Side-chain swaps in a minibinder against a STAS domain

The target is a STAS domain-containing protein from Actinomycetes.

Target sequence: MTFEAYLGFTGSAATVYLSGNLTDQQVPALRRLIEQALTRPPSRLVLKMADLTGVSAAAIRCLAFAQQQLPPGAQIVLDGAGEDVRRVLAAGGLDRAVTLVTQTPPTSPAPTSPAGPAGPLAA

Starting binder: MSDEEIINRLREALEALERGGFSEENYTAFTNALVEFAKKKLSEKYKEEARKIFERVDEVLAKQ

This is the structural model for those sequences.
């Protein structure tokens, strides 16, 4: 999959959208997007990782440095990282320094006990 | 942990990587120092040194 990255702003959050394989060669592009976000410093820097298939360990160093540059009280949130990506992040220790938000993957086995799309009353 | 302790741990971890190259132990030592660096704001005088350390780490690991 081709690597893609772009920066958007939503309220006081800056969001970097990532897809594909973030190799060592793509880390400078990530760094530049983060530096752009930091010139208008956000209260949160969110990285959308649900579409990443891989991440370089060098990206972890990039994010650690970015965390250092954020204003006080601001934080990095890594959203939706898959298992392989989370393994790299954890090996780099980043899960102890930033907030990771994981989403439940939709890869369930064949449905044998469907919850049903009919919106059951929750409560 | 103080700013000085964090920078010292980064320096020591880089020296280990430069001396022995990549190993799980050397990388883990650097990773632990990196986490402490990321958890707090260091004074401006350490920012340039940290940048140079990370550049060196990138170079050492890219040659593996």
């Amino acid at each position: 999959m081709t690597f893609e990255a772009y920066l958007g702003f939503t309220g006081s959050a800056a969001t970097v959208y990532l897809s594909g394989n973030l190799t060592d060669q793509q880390v400078p592009a990530l760094r530049r997007l983060i530096e752009q976000a930091l010139t208008r410093p956000p209260s949160r820097l969110v990285l959308k990782m649900a579409d990443l298939t891989g991440v370089s360990a060098a990206a972890i160093r990039c994010l650690a440095f970015a965390q250092q540059q954020l204003p006080p009280g601001a934080q990095i949130v890594l959203d939706g990282a898959g298992e392989d990506v989370r393994r790299v992040l954890a090996a780099g220790g980043l899960d102890r320094a930033v907030t990771l938000v994981t989403q439940t993957p939709p890869t369930s086995p064949a449905p044998t006990s469907p919850a049903g799309p009919a919106g059951p009353l929750a409560a | 942990m103080s700013d000085e302790e964090i920078i010292n741990r980064l320096r020591e971890a880089l020296e280990a990587l430069e001396r022995g190259g990549f190993s799980e132990e050397n990388y883990t030592a650097f990773t632990n120092a990196l986490v402490e660096f990321a958890k707090k704001k260091l004074s401006e005088k350490y920012k340039e040194e940290a940048r140079k350390i990370f550049e060196r780490v990138d170079e050492v690991l890219a040659k593996q």

All structures and outcomes here come from comparing computer predictions of the complex, not from measurements.

The first mutant carries p.Val35Asp, in the binder's second helix, where valine rests against target Gly93 and Arg96. The result is a large predicted loss, and the starting design remains the reference. The mutant cannot be placed reliably on the target. Burying a carboxylate in place of a nonpolar group probably costs too much, even beside an arginine.

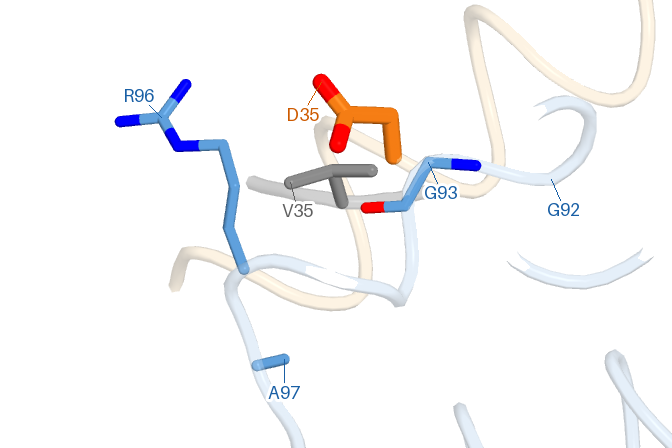
The p.Val35Asp site, with the old side chain in gray, the new one in orange and target Gly92, Gly93, Arg96 and Ala97 in blue. Here and below, any dashes link polar atoms that lie close in one sampled model; the discussion ignores those that don't recur across predictions.

The swap p.Ser43Pro alters a binder loop residue with no consistent target contact. It brings a predicted gain and becomes the reference. Proline makes no lasting contact either, but binder Lys47 now meets target Gln68, perhaps because a stiffer loop positions the third helix.

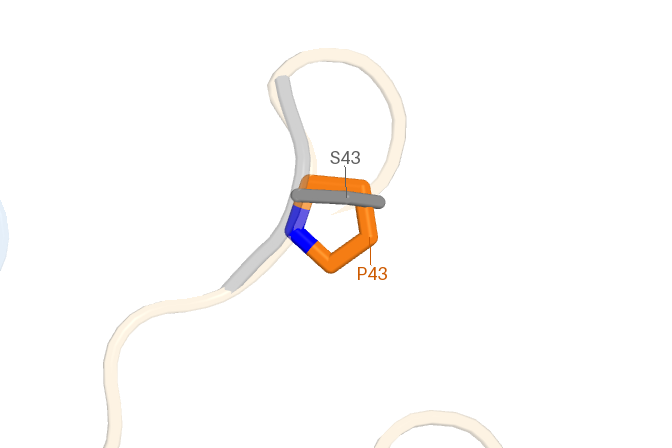
The p.Ser43Pro site, with no target residue close enough to draw.

In the same loop, p.Lys41Trp replaces a lysine that hydrogen-bonds to the backbone of target Gln68 and Leu70. A predicted loss follows, so lysine stays. Tryptophan only grazes Gln68, and its bulky ring may fit poorly at this edge of the interface.

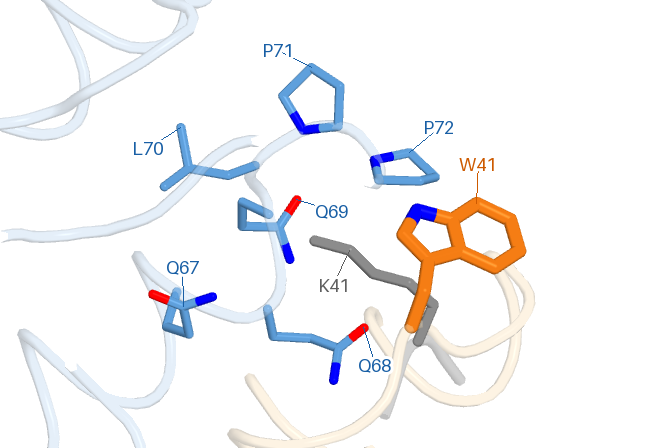
The swap p.Lys41Trp beside target Gln67 through Pro72.

With p.Leu34Met, the change falls on a second-helix residue lying against target Arg61 and Ala64. This is a predicted gain, and it is kept. Methionine retains both neighbors and reaches target Ile60, although binder Tyr27 leaves target Gly92. The flexible, unbranched chain plausibly follows the surface better.

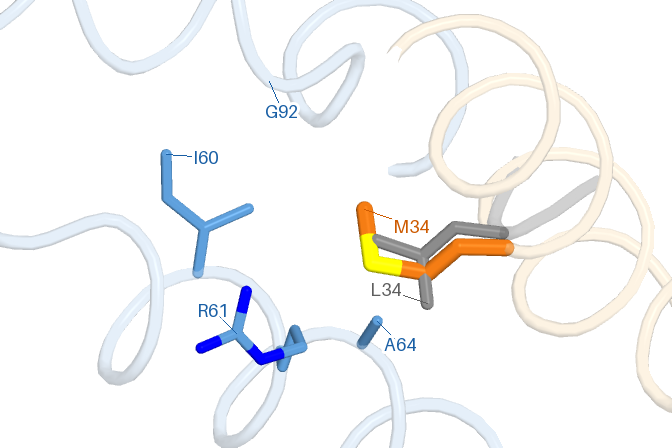
The swap p.Leu34Met among target Ile60, Arg61, Ala64 and Gly92.

One helical turn along, p.Ala38Ile enlarges a residue that touches target Ala64 and Gln67. The predicted loss is large, and alanine remains. Isoleucine adds target Ala97, but binder Lys39 loses that same partner and binder Leu42 stops resting on target Gln68. The extra bulk probably wedges the surfaces apart.

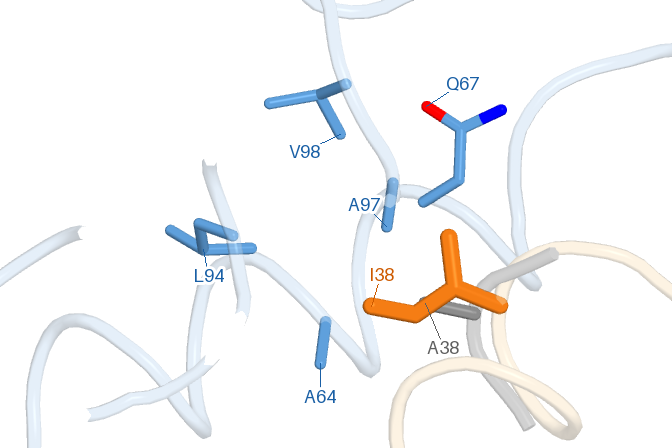
The swap p.Ala38Ile with target Ala64, Gln67, Leu94, Ala97 and Val98.

The mutant p.Lys41Pro revisits the loop lysine, here bonded to the backbone of target Gln67 and Leu70. It is set aside after a predicted loss. Proline scarcely reaches target Gln68, and binder Lys39 parts from target Ala97, suggesting that the rigid ring distorts this part of the loop.

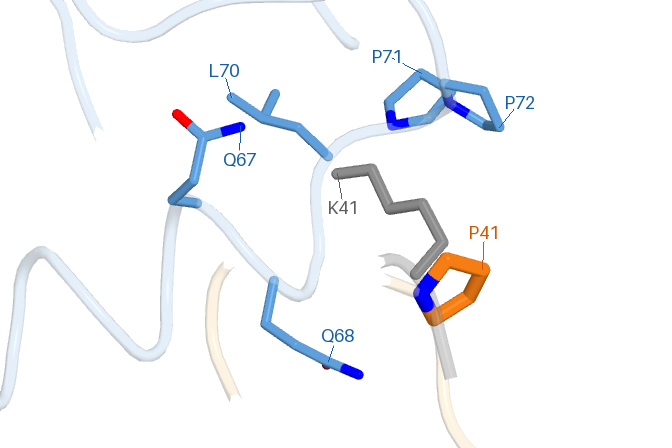
The swap p.Lys41Pro near target Gln67, Gln68, Leu70 and Pro72.

In p.Ala38Thr, a branched polar residue replaces the alanine facing target Ala64 and Gln67. The outcome is a predicted loss, leaving the reference unchanged. Threonine reaches target Ala97, and binder Tyr27 and Asp58 gain contacts, but binder Lys39, Lys41 and Leu42 each give up an interaction. Crowding again seems likely.

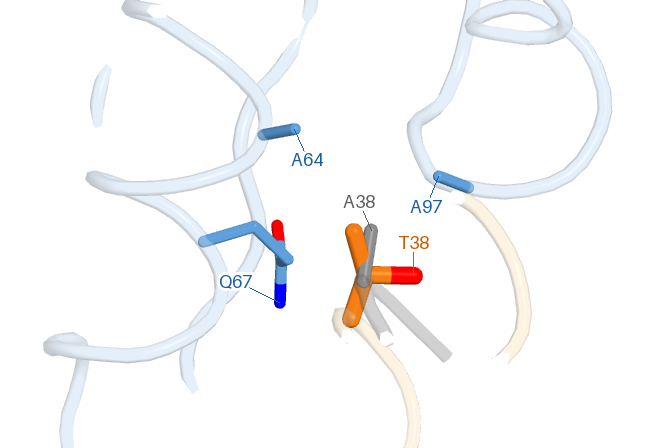
The swap p.Ala38Thr against target Ala64, Gln67 and Ala97.

The loop swap p.Lys40Val changes a residue whose backbone hydrogen-bonds to target Gln68. A predicted gain makes this mutant the reference. The bond survives, while binder Lys47 hydrogen-bonds to target Gln69 and binder Arg51 forms a salt bridge with target Glu35. Binder Thr31, Met34 and Phe37 lose some contact. Since valine adds no interaction itself, it may act through loop shape.

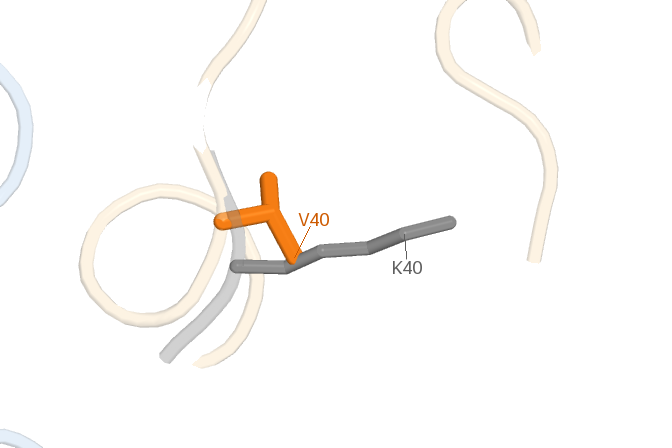
The p.Lys40Val site, with no target residue within drawing range.

In the third helix, p.Lys47Arg keeps the positive charge of the lysine bonded to target Gln69. The mutant shows a predicted loss and is dropped. Arginine lies against target Phe65 and Gln68 instead, and the bridge from binder Arg51 to target Glu35 disappears. Its broader tip may favor a less useful arrangement.

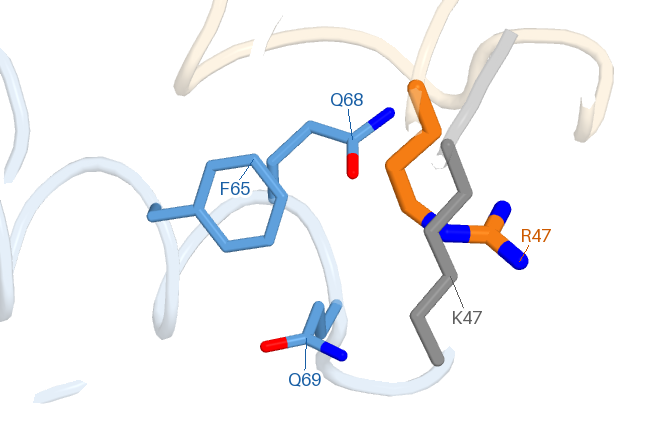
The swap p.Lys47Arg beside target Phe65, Gln68 and Gln69.

Back in the second helix, p.Thr31Trp replaces a residue that only brushes target Gly92, Gly93 and Arg96. A large predicted loss rules it out. Tryptophan contacts target Ile60, Val88, Gly92 and Leu94, but binder Asn32 loses its hydrogen bond to target Arg96, and binder Val35 trades target Gly93 and Arg96 for Leu94. Binder Lys39 also approaches the like-charged Arg96. The ring apparently gains its contacts at its neighbors' expense.

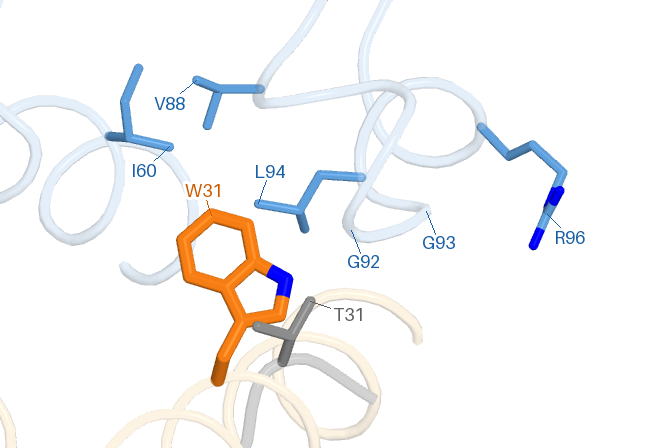
The swap p.Thr31Trp among target Ile60, Val88, Gly92, Leu94 and Arg96.

Near the end of the third helix, p.Leu61Asp puts an acid where leucine makes only glancing contact with target Arg61. The swap yields a predicted gain and is carried forward. Aspartate lies against that arginine and forms a salt bridge, so charge pairing is the likely benefit. Binder Tyr27 also hydrogen-bonds to the backbone of target Ala91 and Gly92, while the links to target Gln69 and Glu35 lapse.

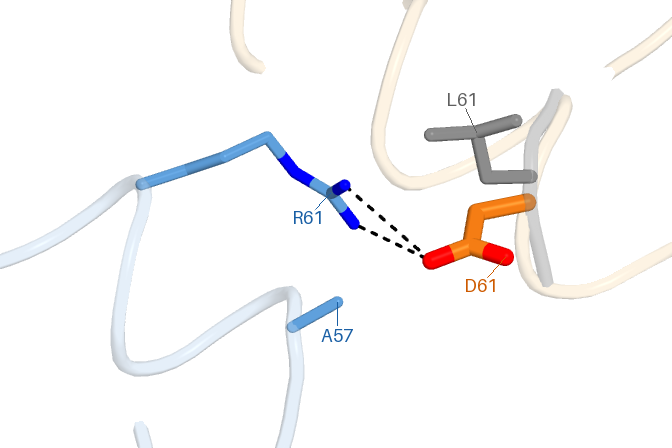
The swap p.Leu61Asp with target Ala57 and Arg61.

The mutant p.Asp3Pro changes a first-helix residue without a stable target partner. The prediction is essentially unchanged, and the reference stands. Proline likewise stays off the target. Binder Phe37 and Leu42 gain interactions with target Gln68 as binder Lys41 leaves target Pro72, with no evident net effect.

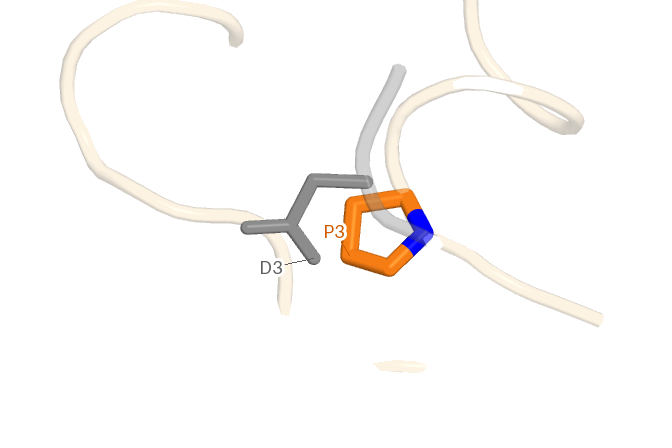
The p.Asp3Pro site, with no target residue near enough to show.

Also in the first helix, p.Ile7Val shortens a side chain that has no regular contact with the target. Neither gain nor loss is predicted, so isoleucine stays. Valine also lies outside the interface, which probably explains the tolerance, although binder Asp61 comes near the like-charged target Asp24.

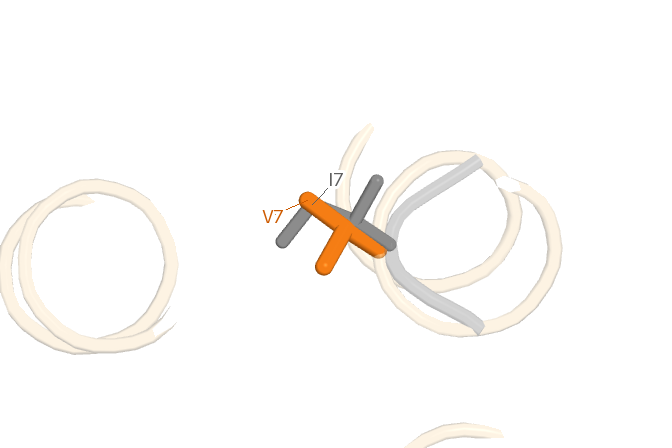
The p.Ile7Val site, with no target residue in drawing range.

The swap p.Asn32Asp adds a charge to the second-helix residue that hydrogen-bonds to target Arg96. It is predicted to perform about as well as the reference and is not adopted. A salt bridge replaces the hydrogen bond, but the cost of stripping water from the charges may offset their attraction.

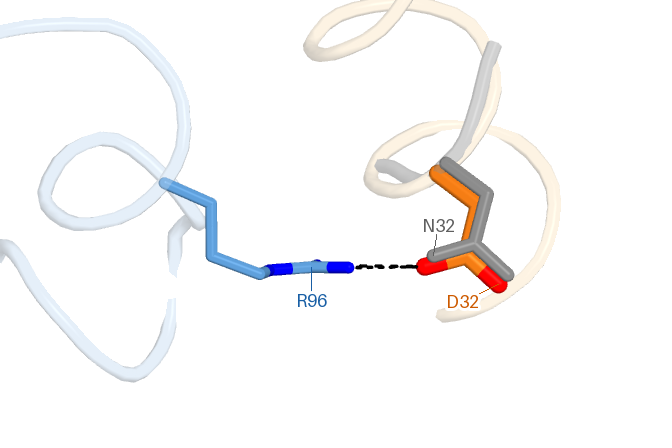
The swap p.Asn32Asp facing target Arg96.

In p.Lys41His, the outgoing loop lysine bonds to the backbone of target Gln68 and Leu70 and touches target Pro72. The predicted outcome is level, and lysine is retained. Histidine keeps only the Pro72 contact. The hydrogen bonds therefore seem dispensable, and the losses with tryptophan and proline more likely reflect shape.

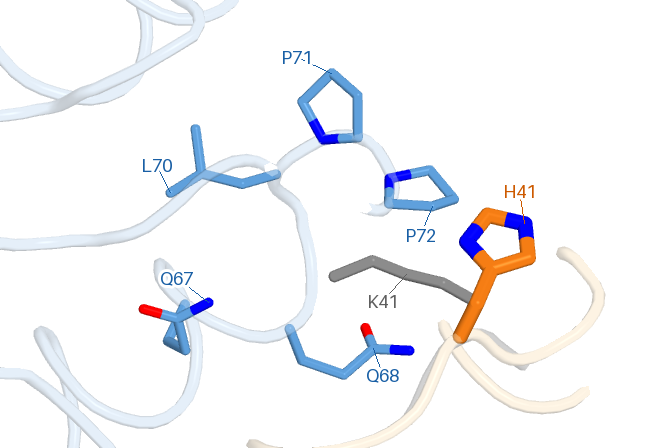
The swap p.Lys41His near target Gln68, Leu70, Pro71 and Pro72.

With p.Phe30Gln, an amide replaces a second-helix ring lying against target Arg61. This produces a predicted loss, and the ring stays. Glutamine hardly meets the arginine, and binder Phe54 and Asp61 also stop packing against it, despite new contacts for binder Met34 and Asp58. Phenylalanine probably helps hold the arginine among its partners.

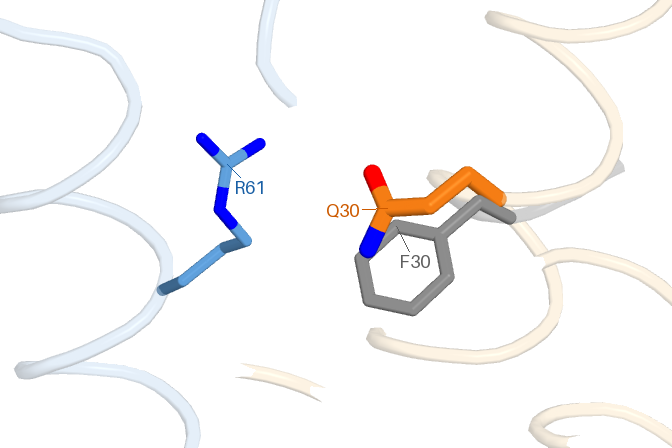
The swap p.Phe30Gln beside target Arg61.

The third-helix swap p.Asp58Leu removes an acid that forms a salt bridge with target Arg61. The mutant suffers a large predicted loss and is discarded. The binder shifts, bringing its Leu58 and Phe54 against target Arg31 and detaching its Tyr27 from target Ala91 and Gly92. The bridge seems to help set the binder's orientation.

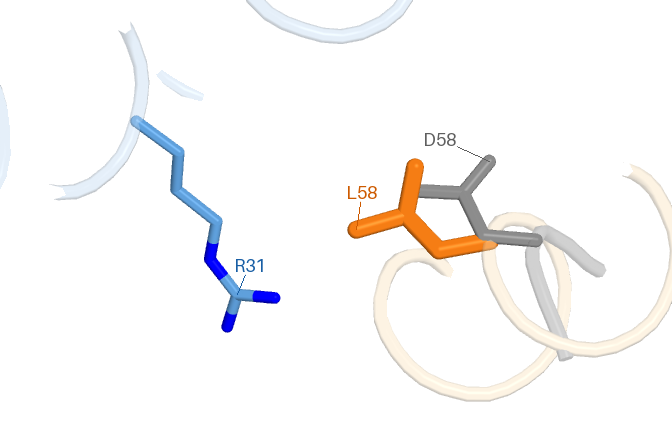
The swap p.Asp58Leu near target Arg31, with the old binder overlaid on the new pose.

The swap p.Ala38Thr is now made in the current reference, where alanine still touches target Ala64 and Gln67. This time the predicted loss is large, and alanine is again kept. Threonine adds target Ala97, but binder Tyr27 loses its hydrogen bonds, binder Lys41 leaves target Pro72 and binder Asp61 nears target Asp24. Extra volume here appears to disturb even distant contacts.

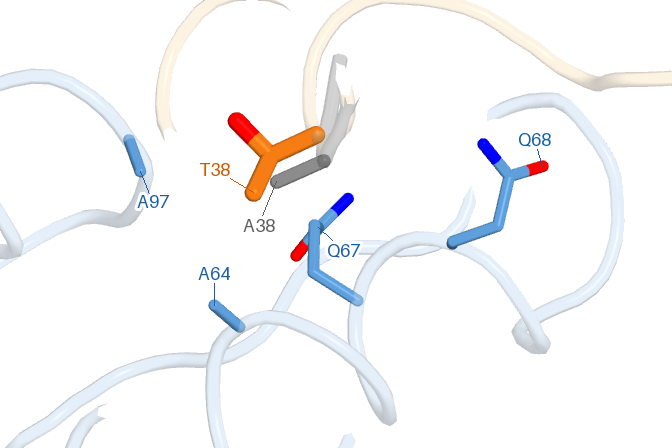
The swap p.Ala38Thr with target Ala64, Gln67, Gln68 and Ala97.

The best design combines p.Leu34Met, p.Lys40Val, p.Ser43Pro and p.Leu61Asp, giving a large predicted gain over the start and a confidently modelled interface.

Final binder: MSDEEIINRLREALEALERGGFSEENYTAFTNAMVEFAKVKLPEKYKEEARKIFERVDEVDAKQ

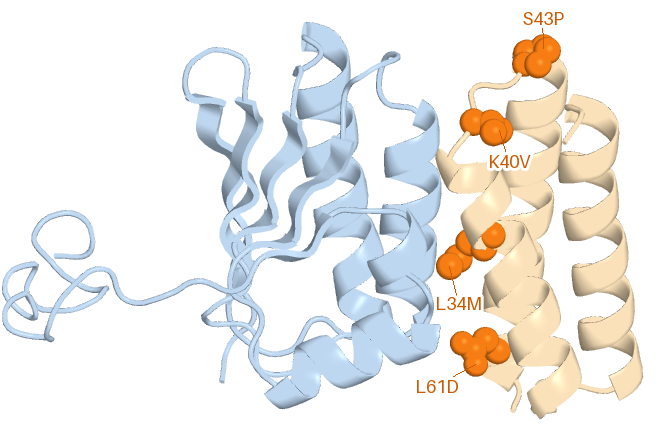
The final complex, with the target pale blue, the binder pale orange and the changed side chains as orange spheres.

The predictions favor a binder that surrounds target Arg61, with acids at binder positions 58 and 61 and nonpolar support from Phe30, Met34, Phe54 and Val57. Binder Phe37 covers target Phe65 and Gln68, while binder Tyr27 bonds to the target backbone at Ala91 and Gly92. Near target Arg96, the binder does well with valine at 35 and either asparagine or aspartate at 32.

In and beside the binder's loop, the predictions favor Val40, Pro43 and Lys47, with lysine or histidine at 41 rather than tryptophan or proline. They disfavor enlarging binder Ala38, placing tryptophan at 31 or an acid at 35, and giving up either the ring at 30 or the charge at 58.